# Fitting a minibinder to a histidine-rich surface

How does a small helical protein grip a patch of histidine-bearing loops? Histidine is both aromatic and polar, so a partner has to accommodate a flat ring as well as nitrogens that donate or accept hydrogen bonds. That is the problem posed by this site on a DUF1508 domain-containing protein from Chitinophaga. All structures and changes in binding described here come from computation, not experiment.

Target sequence: MCKFVIKTGKHHQLFFDLKTDDGTVLITSDAFHTKAACNSGIEALKAVARDDNKFERMKAATEHYYFTVKGSNGKQIAKSVLFPTPAERNAAIKSIEAEAHDAAVVEE

Starting minibinder, 71 residues: SEEDRKMFQGLISDFVAEAKQVVGEEAGRELRRELIKAKRELVANYSADEAYDKLYEFAVKKLEELKKENQ

Predicted starting complex, target first:
């Protein structure tokens, strides 16, 4: 069961990760500048998580694979870590589609 | 730079969205005008990092003032 983890970066910027139970990060959000914006970003991701069309599958120059997640407004919310194969990337997408809507939110 | 511009735009947008949600549309429009003006003055006088921190503190103060005026 995955969970959202909110963390603070430099300059009071906030980010969230979506992590698996074993602590592996699947995706990290773009920066938010208020707690309210970060929470809204999590809700935006949950709202589109079951819509495969919101996941854009990408290939990195280093023969790694990743994806981005777009909100209903078409703006990118987050991007994944690098996966060594398309199959692993696609499996991560399927897990998010199945679990993210009901995932808990915790703060670090 | 483009990264700096995106960072300032994100700060302004996030604070304005909160002002709209918590106070109202006019408060959001007023905050946007004030943050854009402050950002221009700050980037003219400080490095991007210093200007960002000063703008963040200004935004926090102005949002709190708007919230109090609505109470």
């Amino acid at each position: 069961m995955c969970k959202f983890v909110i963390k603070t970066g430099k300059h009071h910027q906030l980010f969230f990760d979506l992590k698996t139970d074993d602590g592996t990060v699947l995706i990290t959000s773009d920066a938010f500048h208020t707690k309210a914006a970060c929470n809204s970003g999590i809700e935006a991701l949950k709202a589109v998580a079951r819509d495969d069309n919101k996941f854009e599958r990408m290939k990195a120059a280093t023969e790694h694979y990743y994806f981005t997640v777009k909100g209903s407004n078409g703006k990118q919310i987050a991007k994944s870590v690098l996966f060594p194969t398309p199959a692993e990337r696609n499996a991560a997408i399927k897990s998010i589609e199945a679990e993210a809507h009901d995932a808990a939110v915790v703060e670090e | 730079s483009e990264e700096d511009r995106k960072m300032f735009q994100g700060l302004i947008s996030d604070f304005v969205a909160e002002a709209k949600q918590v106070v109202g549309e006019e408060a959001g429009r007023e905050l946007r005008r004030e943050l854009i003006k402050a950002k221009r003055e700050l980037v003219a006088n400080y490095s991007a990092d210093e200007a960002y921190d000063k703008l963040y503190e200004f935004a926090v103060k102005k949002l709190e003032e708007l919230k109090k005026e609505n109470q």

On the binder's first helix, L11 rests against target H33, F15 against target T34, and E18 against target A36. Binder D14 hydrogen-bonds to the backbone of target H33 and touches both that residue and target A37. On the third helix, binder D49, Y52 and D53 gather around target H11. Binder Y52 also reaches target H33, and binder Y56 meets target H12.

Each mutant is built from the current lead, initially this starting design, and compared with it. All mutations are in the binder.

## 1. G10M+D53S

Does G10M+D53S weaken or strengthen the predicted association with the target?

It weakens it greatly. Binder G10, on the first helix, only grazes target H33, while D53, on the third, hydrogen-bonds to target H11. The mutant has no reliably modelled binding position. Methionine may crowd the interface, or serine may be too short to keep the hydrogen bond, but the pair cannot separate these effects.

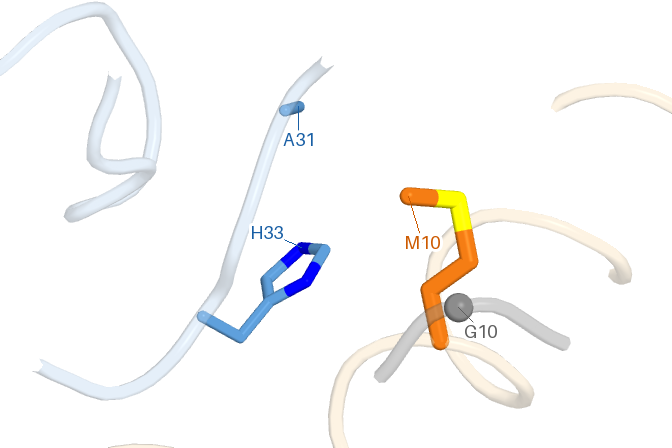
G10M beside target A31 and H33, with the old side chain in gray, the new one in orange and target residues in blue. These views use one predicted model apiece and draw its polar contacts as dashes; the description keeps to bonds found in a majority of the models.

## 2. G10L+L11H

Is G10L+L11H expected to increase the binder's affinity for the target?

No, a large decrease is expected. The mutant adds bulk at position 10 and replaces the leucine lying against target H33 with a more polar ring. Either could disturb the first helix's fit, though the resulting complex is too uncertain to show how.

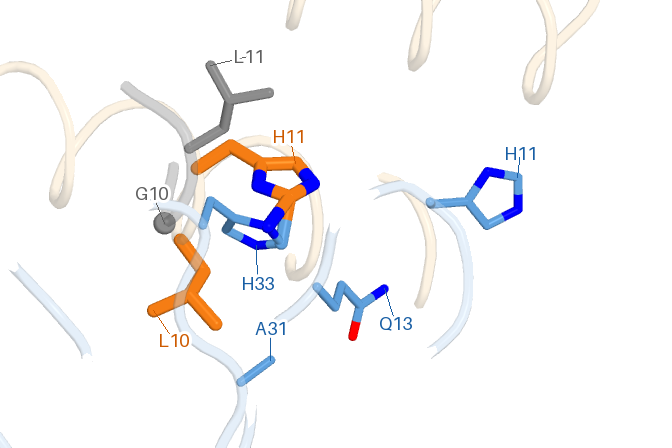
G10L+L11H with target H11, Q13, A31 and H33.

## 3. D49A

Would you expect D49A to help this binder engage the target?

No, it is predicted to hinder engagement. Binder D49, on the third helix, sits against target H11, and with alanine there the binder cannot be placed dependably. Alanine is shorter and lacks a carboxylate, which suggests that reach, polarity or both matter beside this histidine.

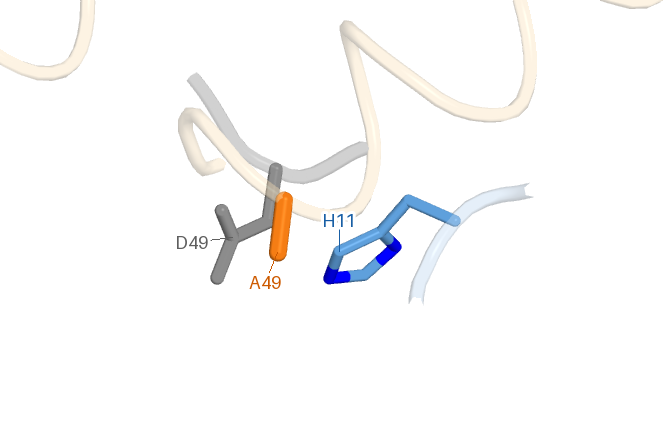
D49A next to target H11.

## 4. G10S+F15I

If G10S+F15I goes into the binder, is the modelled complex more or less stable?

Much less stable. Binder F15 lies against target T34, and isoleucine exchanges its flat ring for a shorter, branched group. No clear binding arrangement emerges. The lost ring is a plausible cause, but so is the lost glycine, which all the large setbacks so far have in common.

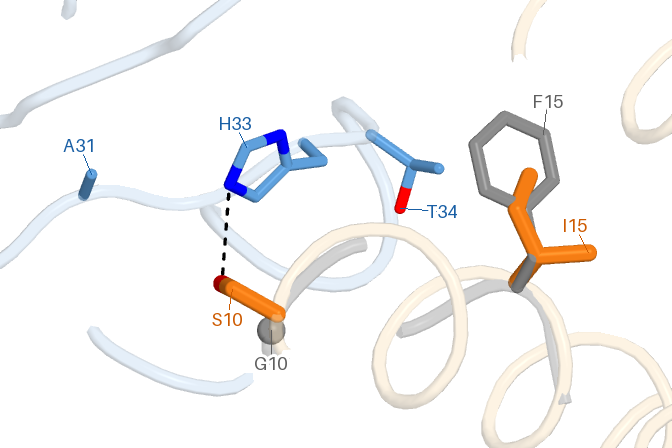
G10S+F15I with target A31, H33 and T34.

## 5. L11F+F15Y

Does L11F+F15Y weaken the interaction between binder and target?

No, the predicted interaction tightens, and this mutant replaces the starting design as the current lead. Both first-helix positions keep their partners: binder F11 meets target H33, and binder Y15 meets target T34. Elsewhere, binder D49 gains a salt bridge to target K10.

Phenylalanine may offer the histidine a broader surface than leucine does, while tyrosine keeps a ring and adds a hydroxyl near a polar threonine. Because the mutations arrive together, neither can take the credit alone.

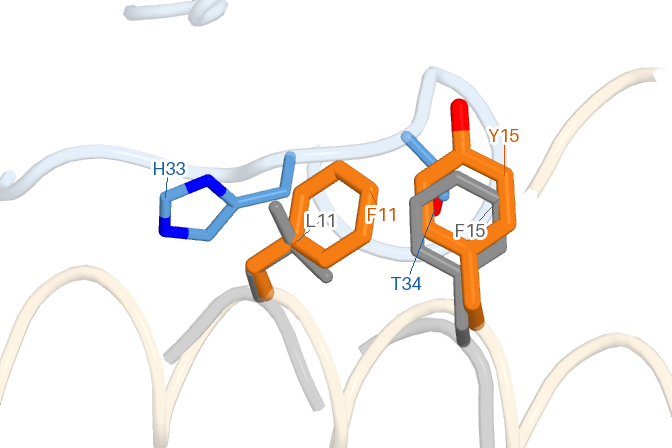
L11F+F15Y beside target H33 and T34.

## 6. Y15T

Does Y15T weaken predicted binding?

Yes, by a wide margin. The mutation removes the ring resting on target T34, and the binder's placement becomes uncertain. Threonine has a hydroxyl too, but it probably cannot span the same distance, and its branching next to the backbone is generally unfavorable in a helix.

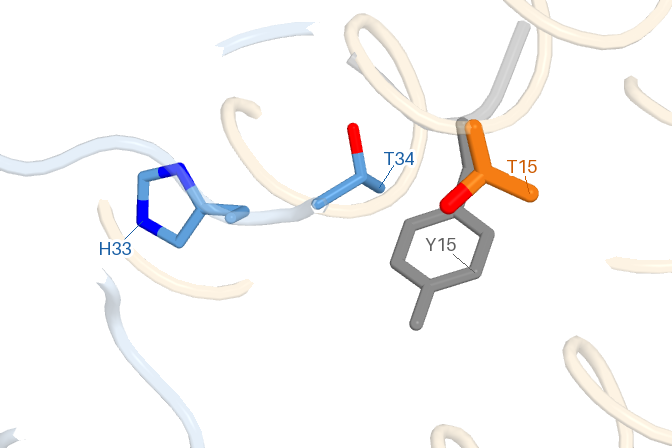
Y15T near target H33 and T34.

## 7. Y15I

Does Y15I weaken or strengthen the computed association?

It weakens it severely. Tyrosine's contact with target T34 gives way to a poorly defined complex. Isoleucine now appears without an accompanying change at position 10, so it is enough by itself to cause a loss. Hydrophobicity alone apparently cannot replace the ring's shape and reach.

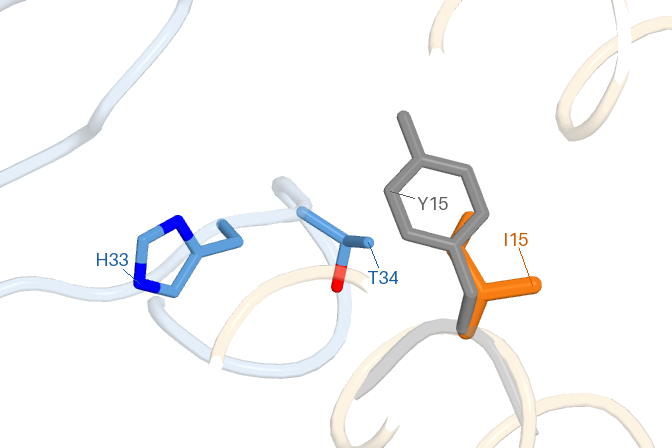
Y15I with target H33 and T34.

## 8. Y15L+Y52L

Is Y15L+Y52L expected to raise affinity?

No, a steep drop is expected. Binder Y15 contacts target T34, while Y52, on the third helix, touches target H11 and H33 and hydrogen-bonds to the latter. With leucine at both positions, no trustworthy binding geometry appears. Leucine suits helices well, so the missing rings or hydroxyls are a likelier explanation than helix disruption, although each position's share is unknown.

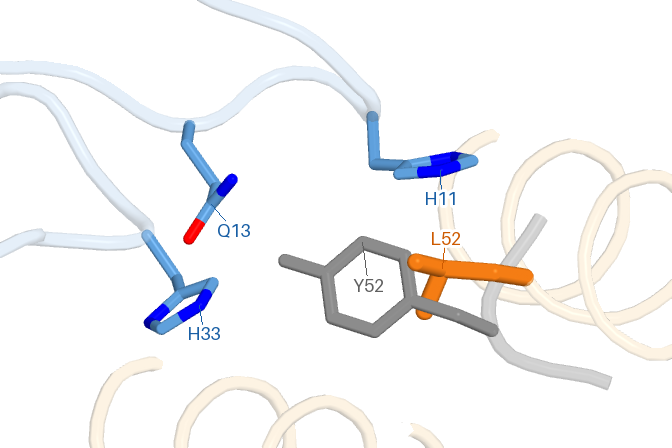
Y52L among target H11, Q13 and H33.

## 9. G28A+E30K

Would you expect G28A+E30K to help the binder engage its target?

No, it is predicted to hinder engagement badly. Both residues belong to the binder's second helix and neither touches the target consistently, yet the mutant has no convincing bound arrangement. The contacts do not explain this. An effect on the binder's own packing or charge distribution is possible.

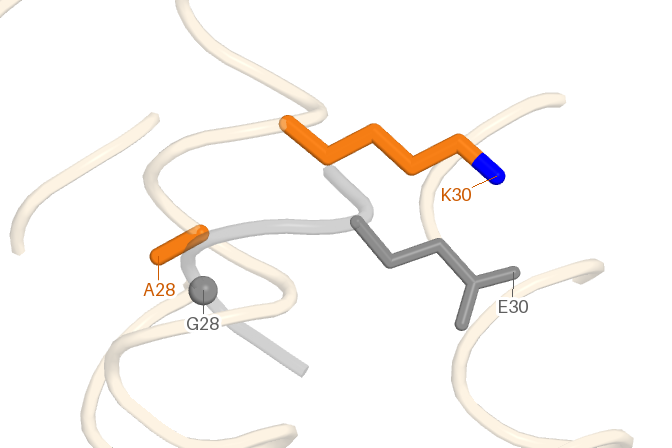
G28A+E30K, with no target residue close enough to be drawn.

## 10. F11S

With F11S in the binder, is the complex predicted to be more or less stable?

Far less stable. Binder F11 presses against target H33, and the serine mutant cannot be positioned with confidence. Leucine and phenylalanine both make this contact, so a small polar side chain probably leaves too little nonpolar surface for the histidine.

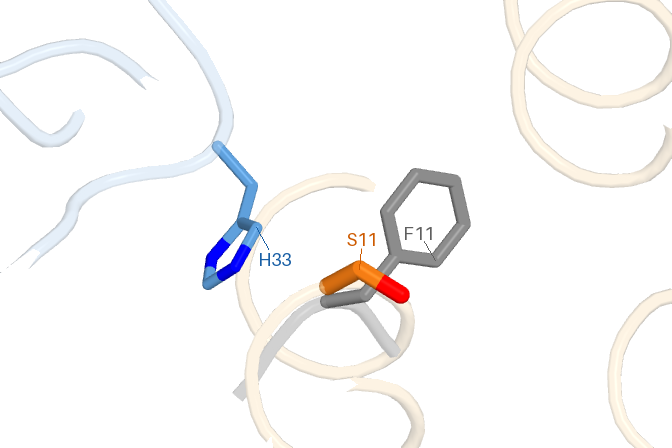
F11S beside target H33.

## 11. Y15E+Y52F

Does Y15E+Y52F weaken the modelled interaction?

Yes, it weakens it sharply and leaves the interface unresolved. Glutamate puts a flexible, charged chain where a ring meets target T34. Phenylalanine keeps the ring at binder position 52 but lacks the hydroxyl for a side-chain hydrogen bond to target H33. Given the other losses at position 15, Y15E could account for the result, so it does not establish a need for that hydroxyl.

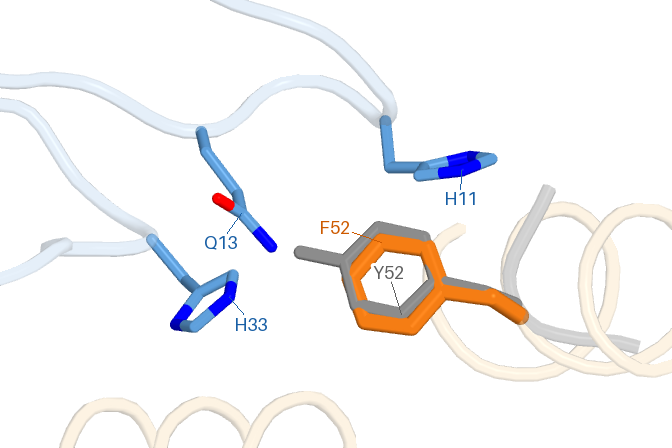
Y52F with target H11, Q13 and H33.

## 12. E18D

Does E18D weaken binding?

Yes, predicted binding falls a long way. In the current lead, E18 on the first helix only brushes target T34 and A36, and the mutant yields no dependable complex. Such light contacts hardly explain so large a loss. Aspartate keeps the charge but is shorter and less favorable in a helix, either of which may matter.

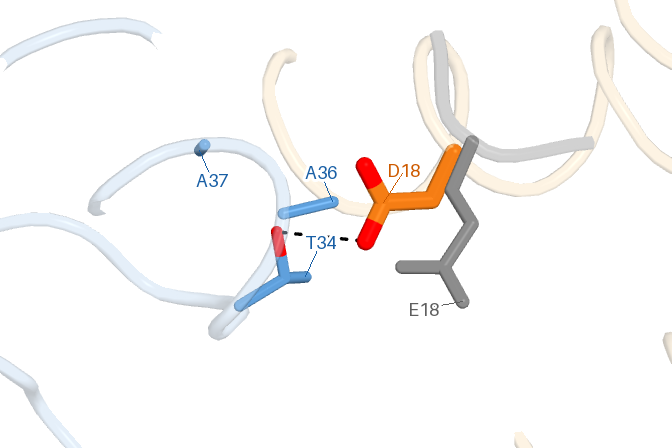
E18D near target T34, A36 and A37.

## 13. A44K

Does A44K weaken or strengthen the predicted association?

It does neither to any clear degree, and the current lead stays as it is. At this position on the binder's second helix, neither alanine nor lysine keeps up any contact with the target. The extra length and charge are probably accommodated by solvent.

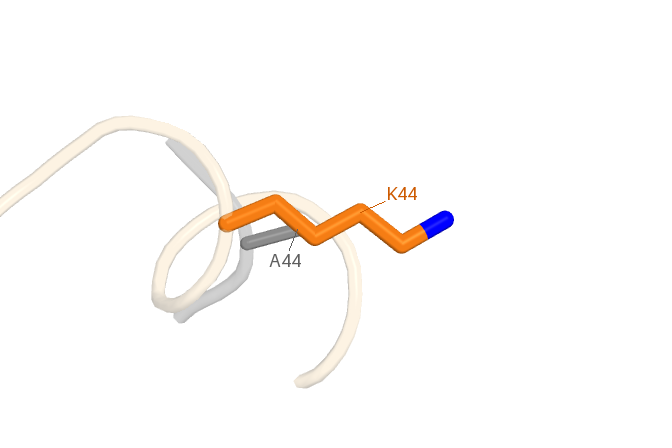
A44K, with no target residue near enough to appear.

## 14. Y15F+Y56E

Is Y15F+Y56E expected to increase affinity for the target?

No, a large decrease is expected. Binder position 15 keeps its ring but loses its hydroxyl, while position 56, on the third helix, trades the ring lying against target H12 for a carboxylate. How the mutant would sit on the target is unclear. Phenylalanine at 15 contacts target T34 in the starting design, making Y56E the stronger suspect, though it is not tested alone.

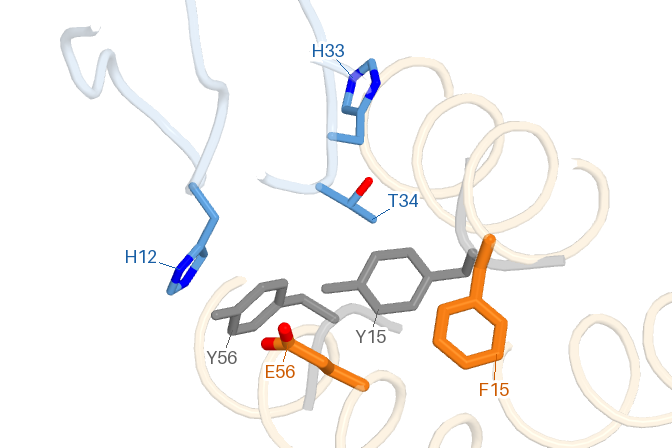
Y15F+Y56E with target H12, H33 and T34.

## 15. F11M+I12L

Would you expect F11M+I12L to help engagement?

No, it is predicted to hinder it. Binder F11 lies against target H33, whereas its neighbor I12 has no lasting target contact. The mutant's own contacts cannot be read reliably. The loss is smaller than with F11S, consistent with flexible, nonpolar methionine partly standing in for the ring, although I12L may also contribute.

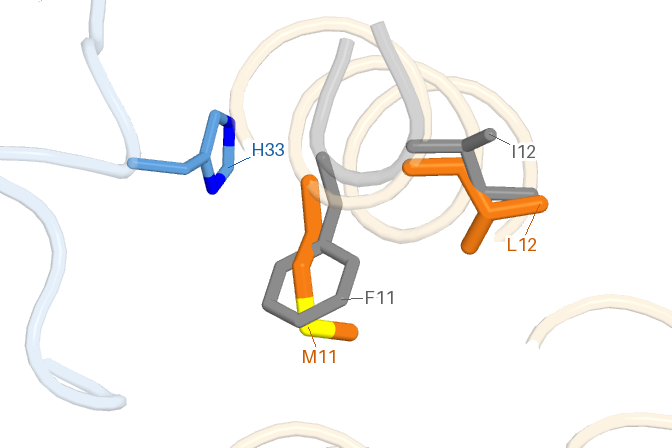
F11M+I12L beside target H33.

## 16. M7F

If M7F goes into the binder, is the modelled complex more or less stable?

Much more stable, and this mutant becomes the current lead. Binder M7, on the first helix, only skims target Q13 and H33. F7 settles against both and also reaches target H11, while binder Y15 gains contact with target H33. A rigid ring plausibly fills the space between the target's loops better than methionine does.

The gain comes despite losses elsewhere. Binder D49 gives up its salt bridge to target K10, and binder Y52 no longer packs against or hydrogen-bonds to target H33. Those interactions appear dispensable in this arrangement.

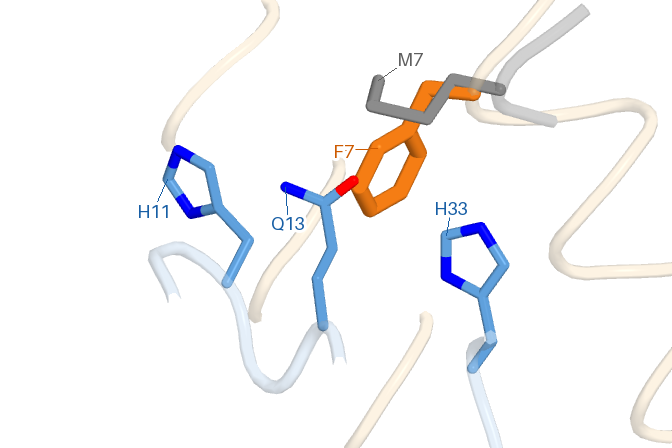
M7F among target H11, Q13 and H33.

## The resulting design

The best design overall carries M7F+L11F+F15Y and is predicted to bind far better than the starting one, with a confidently modelled interface.

Final sequence: SEEDRKFFQGFISDYVAEAKQVVGEEAGRELRRELIKAKRELVANYSADEAYDKLYEFAVKKLEELKKENQ

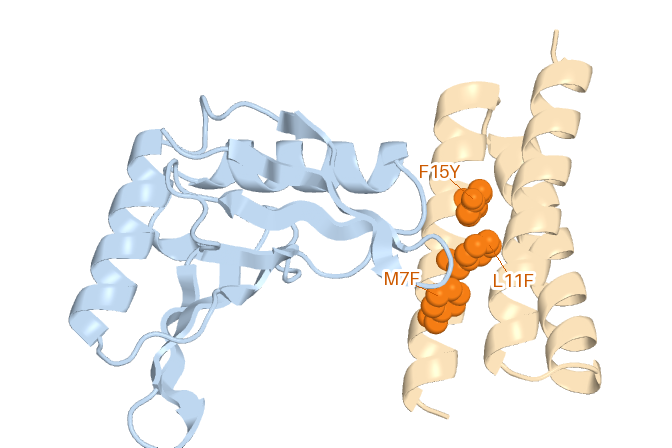
The whole final complex, with the target in pale blue, the binder in pale orange and side chains that differ from the start as orange spheres.

## What does this target want from a binder?

The predictions favor aromatic side chains against the target's histidine loops. On the binder's first helix, F7 meets target H11, Q13 and H33; F11 lies against target H33, with a backbone hydrogen bond as well; and Y15 covers target H33 and T34. On the third helix, binder Y52 and Y56 meet target H11 and H12 respectively, though the case for their rings rests on paired mutations.

Aspartates supply the polar complement. Binder D49 and D53 hydrogen-bond to target H11, and binder D14 to the backbone of target H33. Of these, only D49 is tested alone, and D14 is never varied.

The predictions disfavor a small polar residue at binder position 11, nonaromatic replacements at 15, alanine at 49 and aspartate at 18. Paired mutations also suggest caution about replacing G10, and about assuming that positions away from the interface are free to change. What they favor most clearly is keeping the existing rings and turning a glancing contact beside the histidines, as at position 7, into close aromatic packing.